Biochemist: The target is 8-oxo-dGTP diphosphatase from Bacillus: MTIPSYKLSVAICVLNKKGEILLVKNKIRGWEFPGGYVDYGETIGEAAVREVKEETGTDIRLTRFLGFEQNIEKQTLISIFEGVHLRGELKKSNETLDVGYFSETLAQQKITRPVYKERIRRCLNPAMIPFSIYYINN

The starting binder is this nanobody: EVQLQASGGGLVQAGGSLRLSCAASRSLDDLFFMGWYRQAPGKQRELVASILMNGRTSYPDSVKGRFAISRDNAENTVYLQMNSLKPEDTAVYYCNTFLEGERDFWGQGTQVTVSS

The predicted pose of the binder on its target:
């Protein structure tokens, strides 16, 4: 008998001095927040900082927990954080097609998946934080 | 370089209030992030309040509703209003900022002690 398990991941709403949002372009999913799985032996917050550094070259400071998203089909719980840009020049990783900071308006134009568009809206609205939402697939 | 001068700590009874001040050597209009951290003996430093250049504030649940960060650009000073203080808030409090491309700048700690 095995105990059911969910994958744990993070996604980070990173803001810079101009109020722009950091996005990475995934080959399949398109533009999205930087993020990834939490490795064994690290905290969720450590994973958030590590993933942003690996995918974008950026050092960040986490400032706030924003909420959870549950992807039921992929059996994944996604912990969403706010972070602020500390230092580093943007560099895409070999796993991403592009990286950049965008205004909310431009980010909404670049993002193709409705779930990711709604994610930005929730993350930027203090009245909606913290949130706990789910979706069947994305 | 940014020099930060923190003040306002002290001894207070549970339920009381204190206001911490952090004076910066640069205009706050140049500082994207200002934060207050605290460190209790044997624990890691934790962020308890932050304020961004555009006024956005953030707090962990442990202090939300009790602490309020604010800024006074004319005085180049950031304040932390701490209300309904608990013994668990006892710590050395540090203010912090950074400049893009540089390391963090920290003020000297100011001790806050909350007696039961």
């Amino acid at each position: 008998m095995t105990i059911p398990s969910y994958k744990l991941s993070v996604a980070i709403c990173v803001l810079n001095k101009k109020g722009e949002i950091l996005l990475v372009k995934n080959k399949i999913r398109g533009w999205e927040f930087p993020g990834g799985y939490v490795d064994y032996g690290e905290t969720i917050g450590e994973a958030a900082v590590r993933e942003v550094k690996e995918e974008t070259g950026t050092d960040i400071r986490l400032t706030r927990f924003l909420g959870f998203e549950q992807n039921i089909e992929k059996q994944t719980l996604i912990s969403i954080f706010e972070g602020v840009h500390l230092r580093g020049e943007l560099k895409k990783s070999n796993e991403t097609l592009d990286v950049g900071y965008f205004s909310e308006t431009l980010a909404q134009q670049k993002i193709t998946r409705p779930v990711y568009k709604e994610r930005i809206r929730r993350c930027l609205n203090p009245a909606m934080i913290p949130f706990s939402i789910y979706y069947i697939n994305n | 370089e940014v020099q930060l001068q923190a003040s306002g700590g002290g001894l207070v009874q549970a339920g009381g209030s204190l206001r911490l001040s952090c004076a910066a050597s640069r205009s706050l209009d140049d500082l994207f992030f200002m934060g207050w951290y605290r460190q209790a003996p044997g624990k890691q430093r934790e962020l308890v309040a932050s304020i961004l250049m555009n006024g956005r504030t953030s707090y962990p649940d442990s202090v939300k509703g009790r602490f309020a960060i604010s800024r006074d650009n004319a005085e180049n000073t950031v304040y932390l209003q701490m209300n309904s203080l608990k013994p668990e808030d006892t710590a050395v409090y540090y203010c912090n900022t950074f400049l893009e491309g540089e390391r963090d700048f920290w003020g000297q700690g100011t001790q806050v002690t909350v007696s039961s």

Where do they meet?

Structural biologist: Mainly on target strands carrying L15, R61, T63, R64, E82 and V84 through R87, with loop residue K17 and helix residue C123 alongside. Numbering is sequential along each chain, without an antibody scheme. Every structure and binding outcome here is computed rather than measured. Each step alters the incumbent, the best binder so far, and is compared with it.

Biochemist: What does F32I in CDR1 do?

Structural biologist: It is predicted to be harmful. The binder's F32 lies against target L15, N16, K17 and V84, and with isoleucine no reliable pose emerges. A shorter, branched side chain may fit that patch poorly.

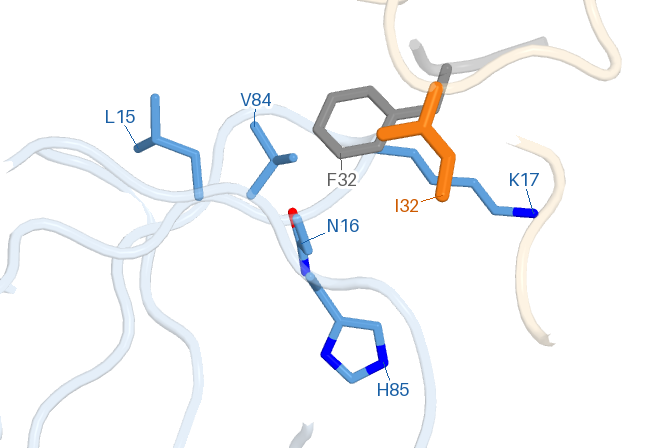
F32I beside target L15, N16, K17, V84 and H85, with the old side chain gray, the new one orange and target residues blue. Throughout, dashed lines are the polar contacts of just the one model drawn; some don't hold up in repeat predictions, and the text doesn't count them.

Biochemist: And F32Y+T57I+F98N?

Structural biologist: That is a poorer predicted binder, with no dependable placement. Besides altering F32, it removes the CDR3 ring resting on target H85 and L86, and changes CDR2's T57, which only grazes target R64. The blame cannot be divided.

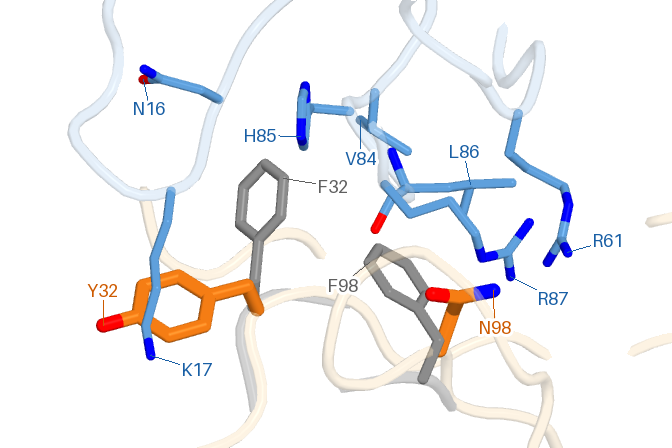
F32Y and F98N, laid onto the earlier pose, near target K17, V84, H85 and L86.

Biochemist: How about F33I?

Structural biologist: Predicted binding suffers. This CDR1 phenylalanine covers target R61, T63 and V84, and the variant has no convincing pose. Isoleucine stays hydrophobic but probably cannot replace the broad, flat ring.

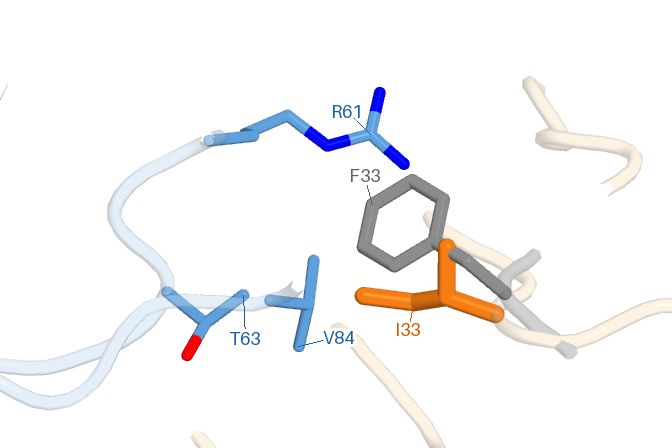
F33I with target R61, T63 and V84.

Biochemist: What about T57V+S58N in CDR2?

Structural biologist: The pair is predicted to be harmful. The binder's S58 sits against target T63 and R64 and hydrogen-bonds to E82, while T57 contributes little direct contact. The new pose is too uncertain to show which swap matters.

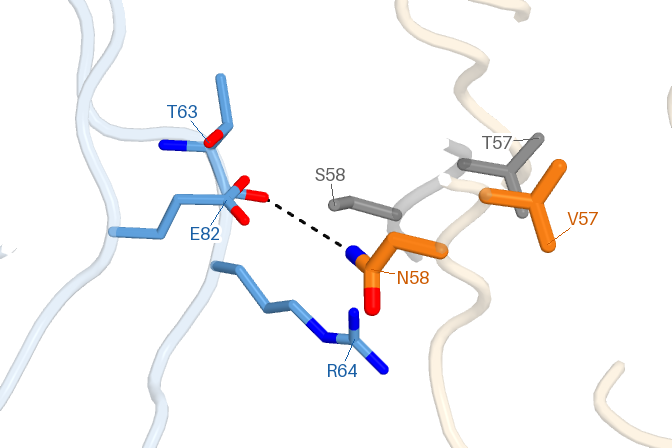
T57V and S58N near target T63, R64 and E82.

Biochemist: And F32M+L52I?

Structural biologist: It makes a poorer predicted binder. Both original side chains, in CDR1 and CDR2, touch target V84. Their replacements remain hydrophobic, but yield no trustworthy pose to explain the loss.

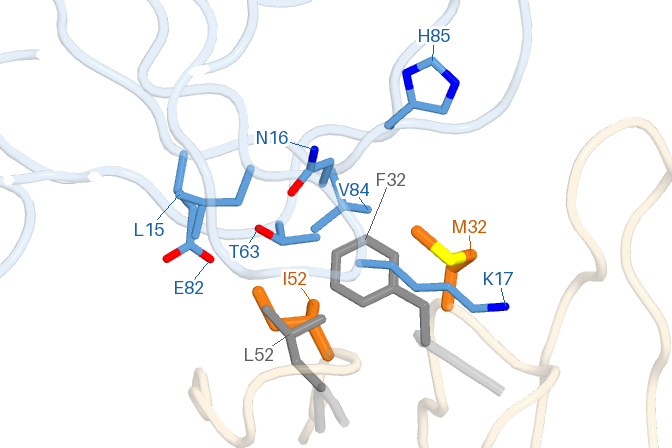
F32M and L52I with target L15, N16, K17, E82 and V84.

Biochemist: What happens with R56I?

Structural biologist: The swap is predicted to be harmful and leaves the placement unresolved. Although near the like-charged target R64, this CDR2 arginine forms a salt bridge with target E82 and a hydrogen bond to the C123 backbone. Isoleucine's side chain can make neither.

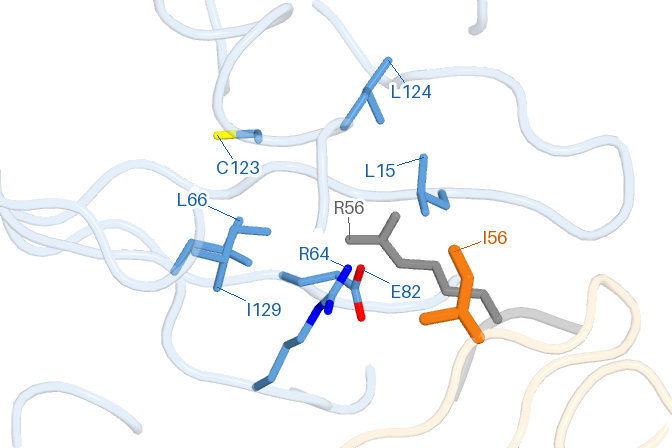
R56I among target R64, E82, C123 and L124.

Biochemist: And F98W?

Structural biologist: Another poorer predicted binder, again without a secure pose. Tryptophan may be too bulky where the binder's F98 meets target H85 and L86. None of these swaps is kept, so the starting design remains the incumbent.

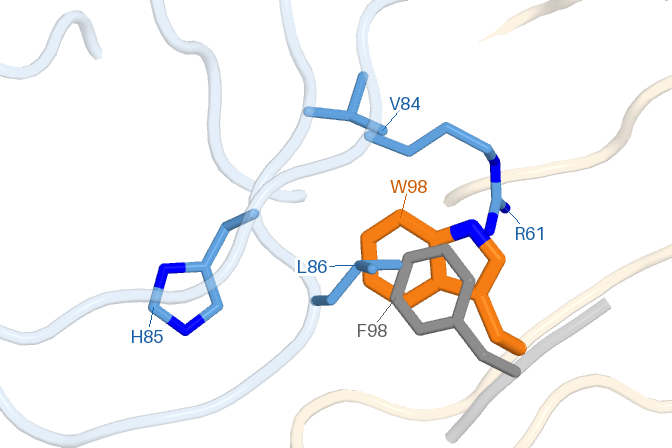
F98W near target R61, V84, H85 and L86.

Biochemist: What does F32M+L52I+S58N give?

Structural biologist: A better predicted binder, which becomes the incumbent. The binder's N58 hydrogen-bonds to target R64, replacing serine's bond to E82. Its I52 keeps the contact with target V84, while M32 only brushes K17, V84 and H85. Binder F98 gains contact with target R61 as framework Y37 loses it. Since F32M+L52I alone lost ground, S58N makes the difference here, though it did not help alongside T57V. Its benefit seems to depend on its neighbors.

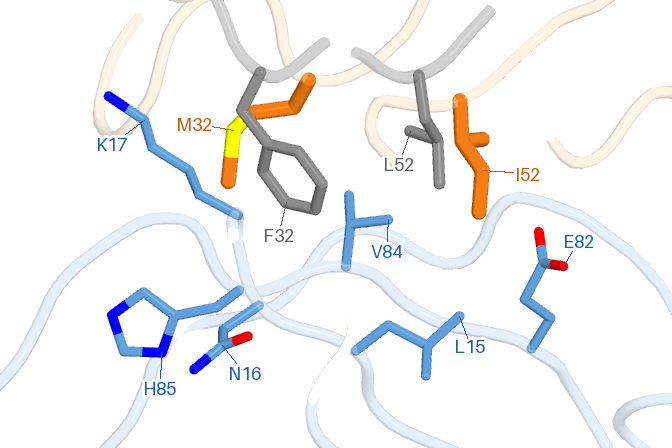
F32M and L52I beside target K17, E82, V84 and H85.

Biochemist: How does G55D fare?

Structural biologist: It is predicted to be helpful and is kept. Neither residue at this CDR2 position holds a steady target contact, though binder R56 regains close packing against target E82. Aspartate might influence the loop's shape, but the contacts do not settle the cause.

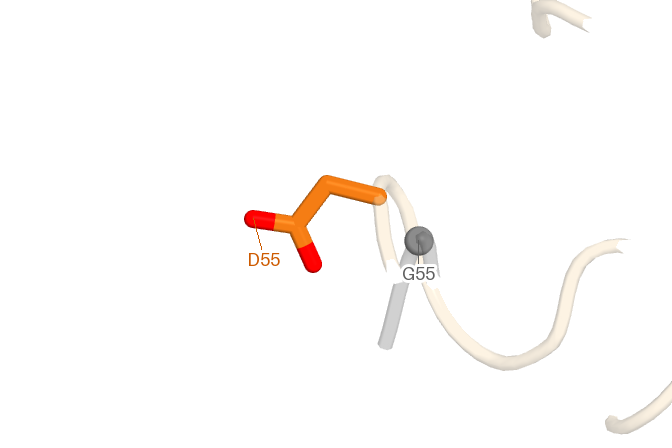
G55D, with no target residue close enough to draw.

Biochemist: And L99G in CDR3?

Structural biologist: That is a better predicted binder and the new incumbent. Leucine had no stable contact, and glycine merely skims target L86. Elsewhere, binder D30 gains a salt bridge to target K17, M53 meets target V84, and N54 bonds to the target's G19 backbone, while M32 and R56 lose some packing. Glycine's flexibility may let the binder settle differently.

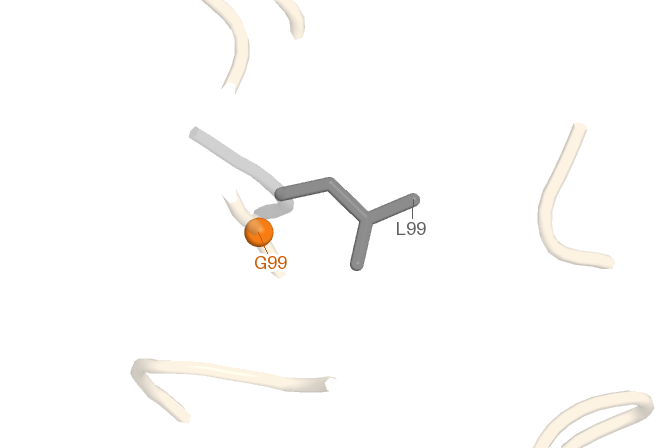
L99G, with no target residue near enough to show.

Biochemist: What about N54L+N58Q?

Structural biologist: A much poorer predicted binder, lacking a credible pose. Leucine cannot make the side-chain hydrogen bonds that binder N54 offers near target G19 and E104. Glutamine keeps N58's amide but may overshoot target R64. Either could be responsible.

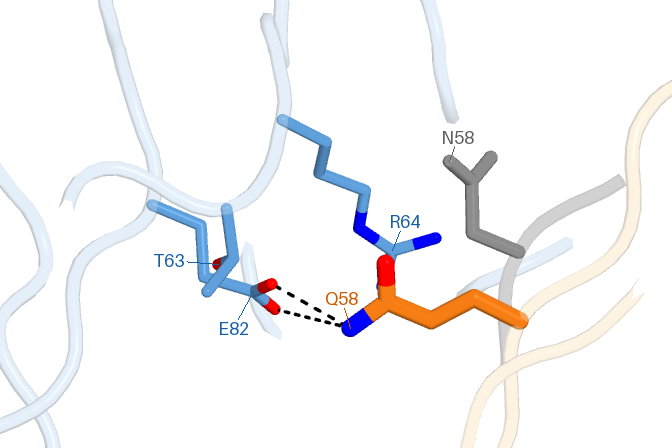
N58Q with target T63, R64 and E82.

Biochemist: And F98Q?

Structural biologist: It is predicted to be harmless, with no clear gain, so the incumbent stays. The ring lay against target R61, V84 and L86. Glutamine retains L86 and hydrogen-bonds to R61, as binder Y37 now does again, but the binder's contacts with target G19 fade. The gains and losses plausibly cancel.

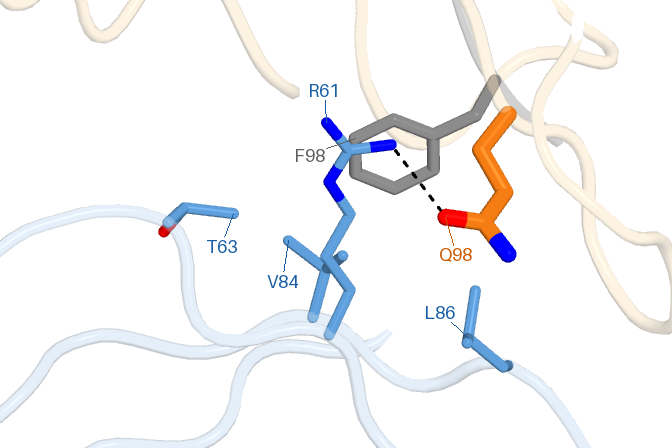
F98Q beside target R61, T63, V84 and L86.

Biochemist: What does L31F+F98Q do?

Structural biologist: Together they are predicted to be helpful, and both carry forward. Binder Q98 again engages target R61 and L86. In CDR1, D29's backbone bonds to target K17 as D30's salt bridge disappears, and M32 meets target N16 and H85. With F98Q neutral alone, L31F appears to tip the balance. Neither leucine nor phenylalanine there steadily touches the target, so it may act by shaping CDR1.

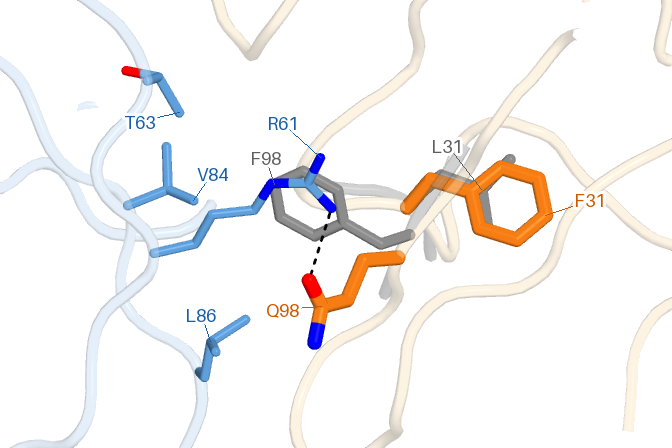
L31F and F98Q, with target R61, T63, V84 and L86.

Biochemist: How about R56Q?

Structural biologist: It is predicted to be very harmful. In the incumbent, R56 rests against target L15 and L124 besides bonding to E82 and the C123 backbone. Glutamine holds no lasting contact, and binder N58 loses its bond to target R64. Together with R56I, this suggests the position needs arginine's reach and charge.

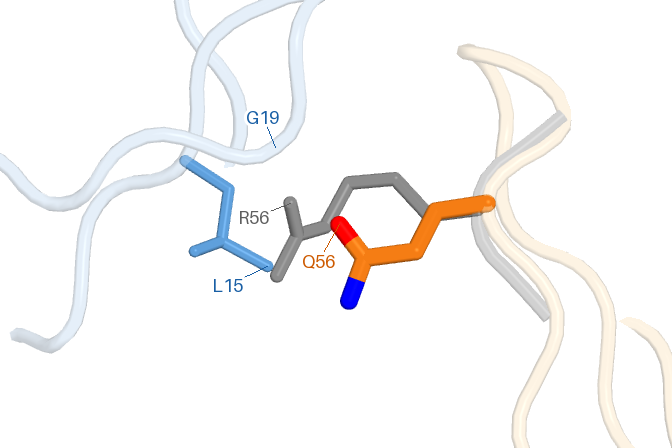
R56Q, with the old binder laid onto the new pose, near target L15 and G19.

Biochemist: And N54W+R56P?

Structural biologist: Predicted binding falls sharply, and no firm pose remains. Binder N54 now only grazes target G19, whereas proline removes the salt bridge to target E82 and constrains the backbone. Losing arginine could suffice, but tryptophan's share is unknown.

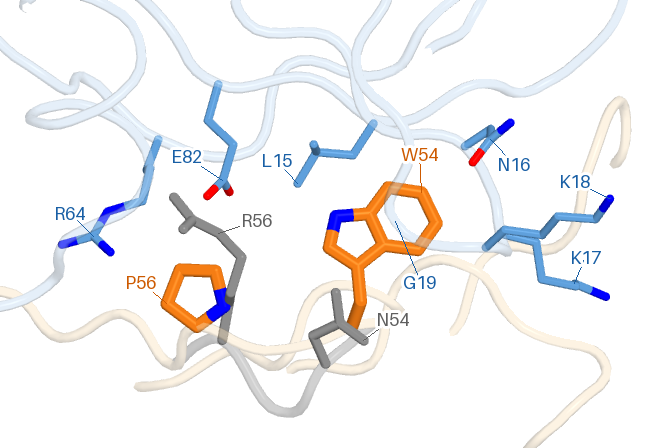
N54W and R56P, laid onto the earlier pose, near target L15, G19, R64 and E82.

Biochemist: What comes of F33E+E100V?

Structural biologist: A far poorer predicted binder, with an uncertain placement. It removes the ring covering target R61 and T63 and the CDR3 glutamate lying against target H85. A charge complementary to R61 may be no substitute for packing, though the swaps are not separated.

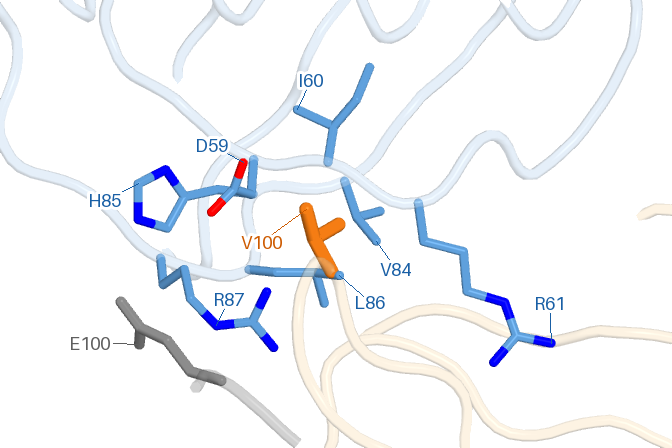
E100V, laid onto the earlier pose, near target V84, H85, L86 and R87.

Biochemist: And T57E+Q98N+G101S?

Structural biologist: The trio is predicted to be strongly harmful, giving no reliable pose. Binder T57 and G101 use their backbones to bond with target R64 and L86 respectively, and new side chains could disturb that geometry. Asparagine may also fall short of target R61, which Q98 reaches. No single cause is established.

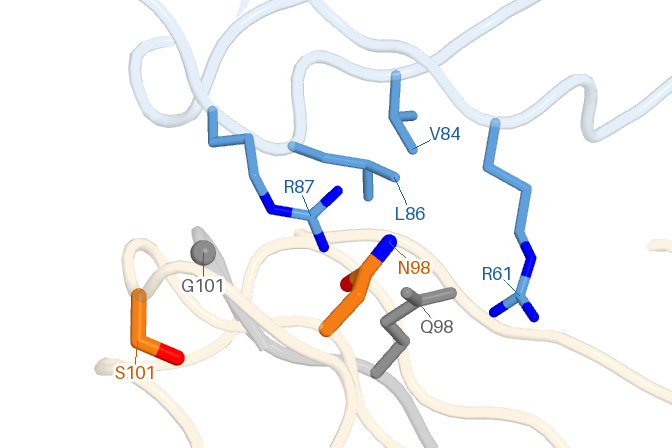
Q98N and G101S with target R61, V84, L86 and R87.

Biochemist: What about N58S+E100Y?

Structural biologist: That is a much poorer predicted binder, also without a dependable pose. Restoring serine removes the amide that bonds to target R64, and tyrosine puts a bulky ring where binder E100 meets target H85. This fits asparagine's earlier benefit, but tyrosine could contribute too.

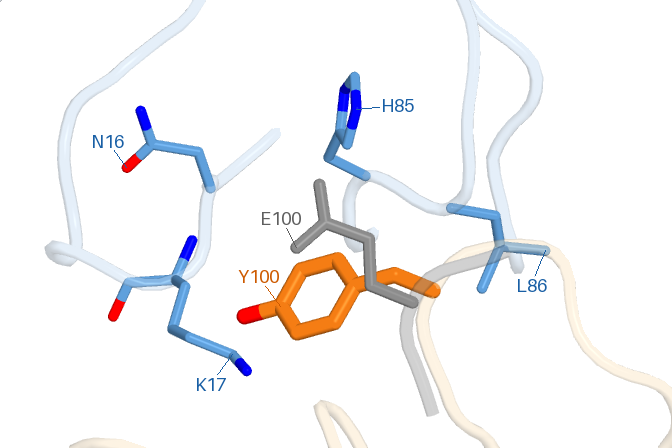
E100Y, laid onto the earlier pose, near target N16, K17, H85 and L86.

Biochemist: Which design comes out best overall?

Structural biologist: The one carrying L31F+F32M+L52I+G55D+S58N+F98Q+L99G. It is a far better predicted binder than the start, with a confidently modelled interface.

Its sequence is: EVQLQASGGGLVQAGGSLRLSCAASRSLDDFMFMGWYRQAPGKQRELVASIIMNDRTNYPDSVKGRFAISRDNAENTVYLQMNSLKPEDTAVYYCNTQGEGERDFWGQGTQVTVSS

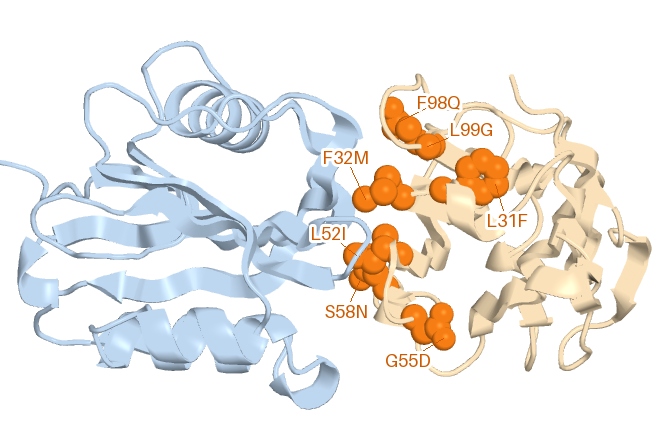
The final complex, with the target pale blue, the binder pale orange and side chains that differ from the start as orange spheres.

Biochemist: So what does this target want from a binder?

Structural biologist: The predictions favor hydrophobic packing surrounded by well-placed polar groups. Binder M32, I52 and M53 gather around target V84, while the F33 ring covers target R61 and T63. In CDR2, the preference is for arginine at 56, reaching target E82 and the C123 backbone, and asparagine at 58, bonding to target R64, at least alongside M32 and I52.

Binder Y37, N96 and Q98 offer hydrogen bonds to target R61, though phenylalanine serves about as well at 98 in the direct comparison. Further along CDR3, E100 lies against target H85, and the backbones of G101 and E102 bond to target L86 and R87. Binder F31, D55 and G99 are also favored, probably through loop shape.

The predictions argue against replacing the binder's R56 or F33, or putting isoleucine at 32 or tryptophan at 98. Asparagine at 98 and changes to T57, E100 or G101 look risky, but appear only in combinations. Swaps that lose in one setting can help in another, so each is best judged with its neighbors.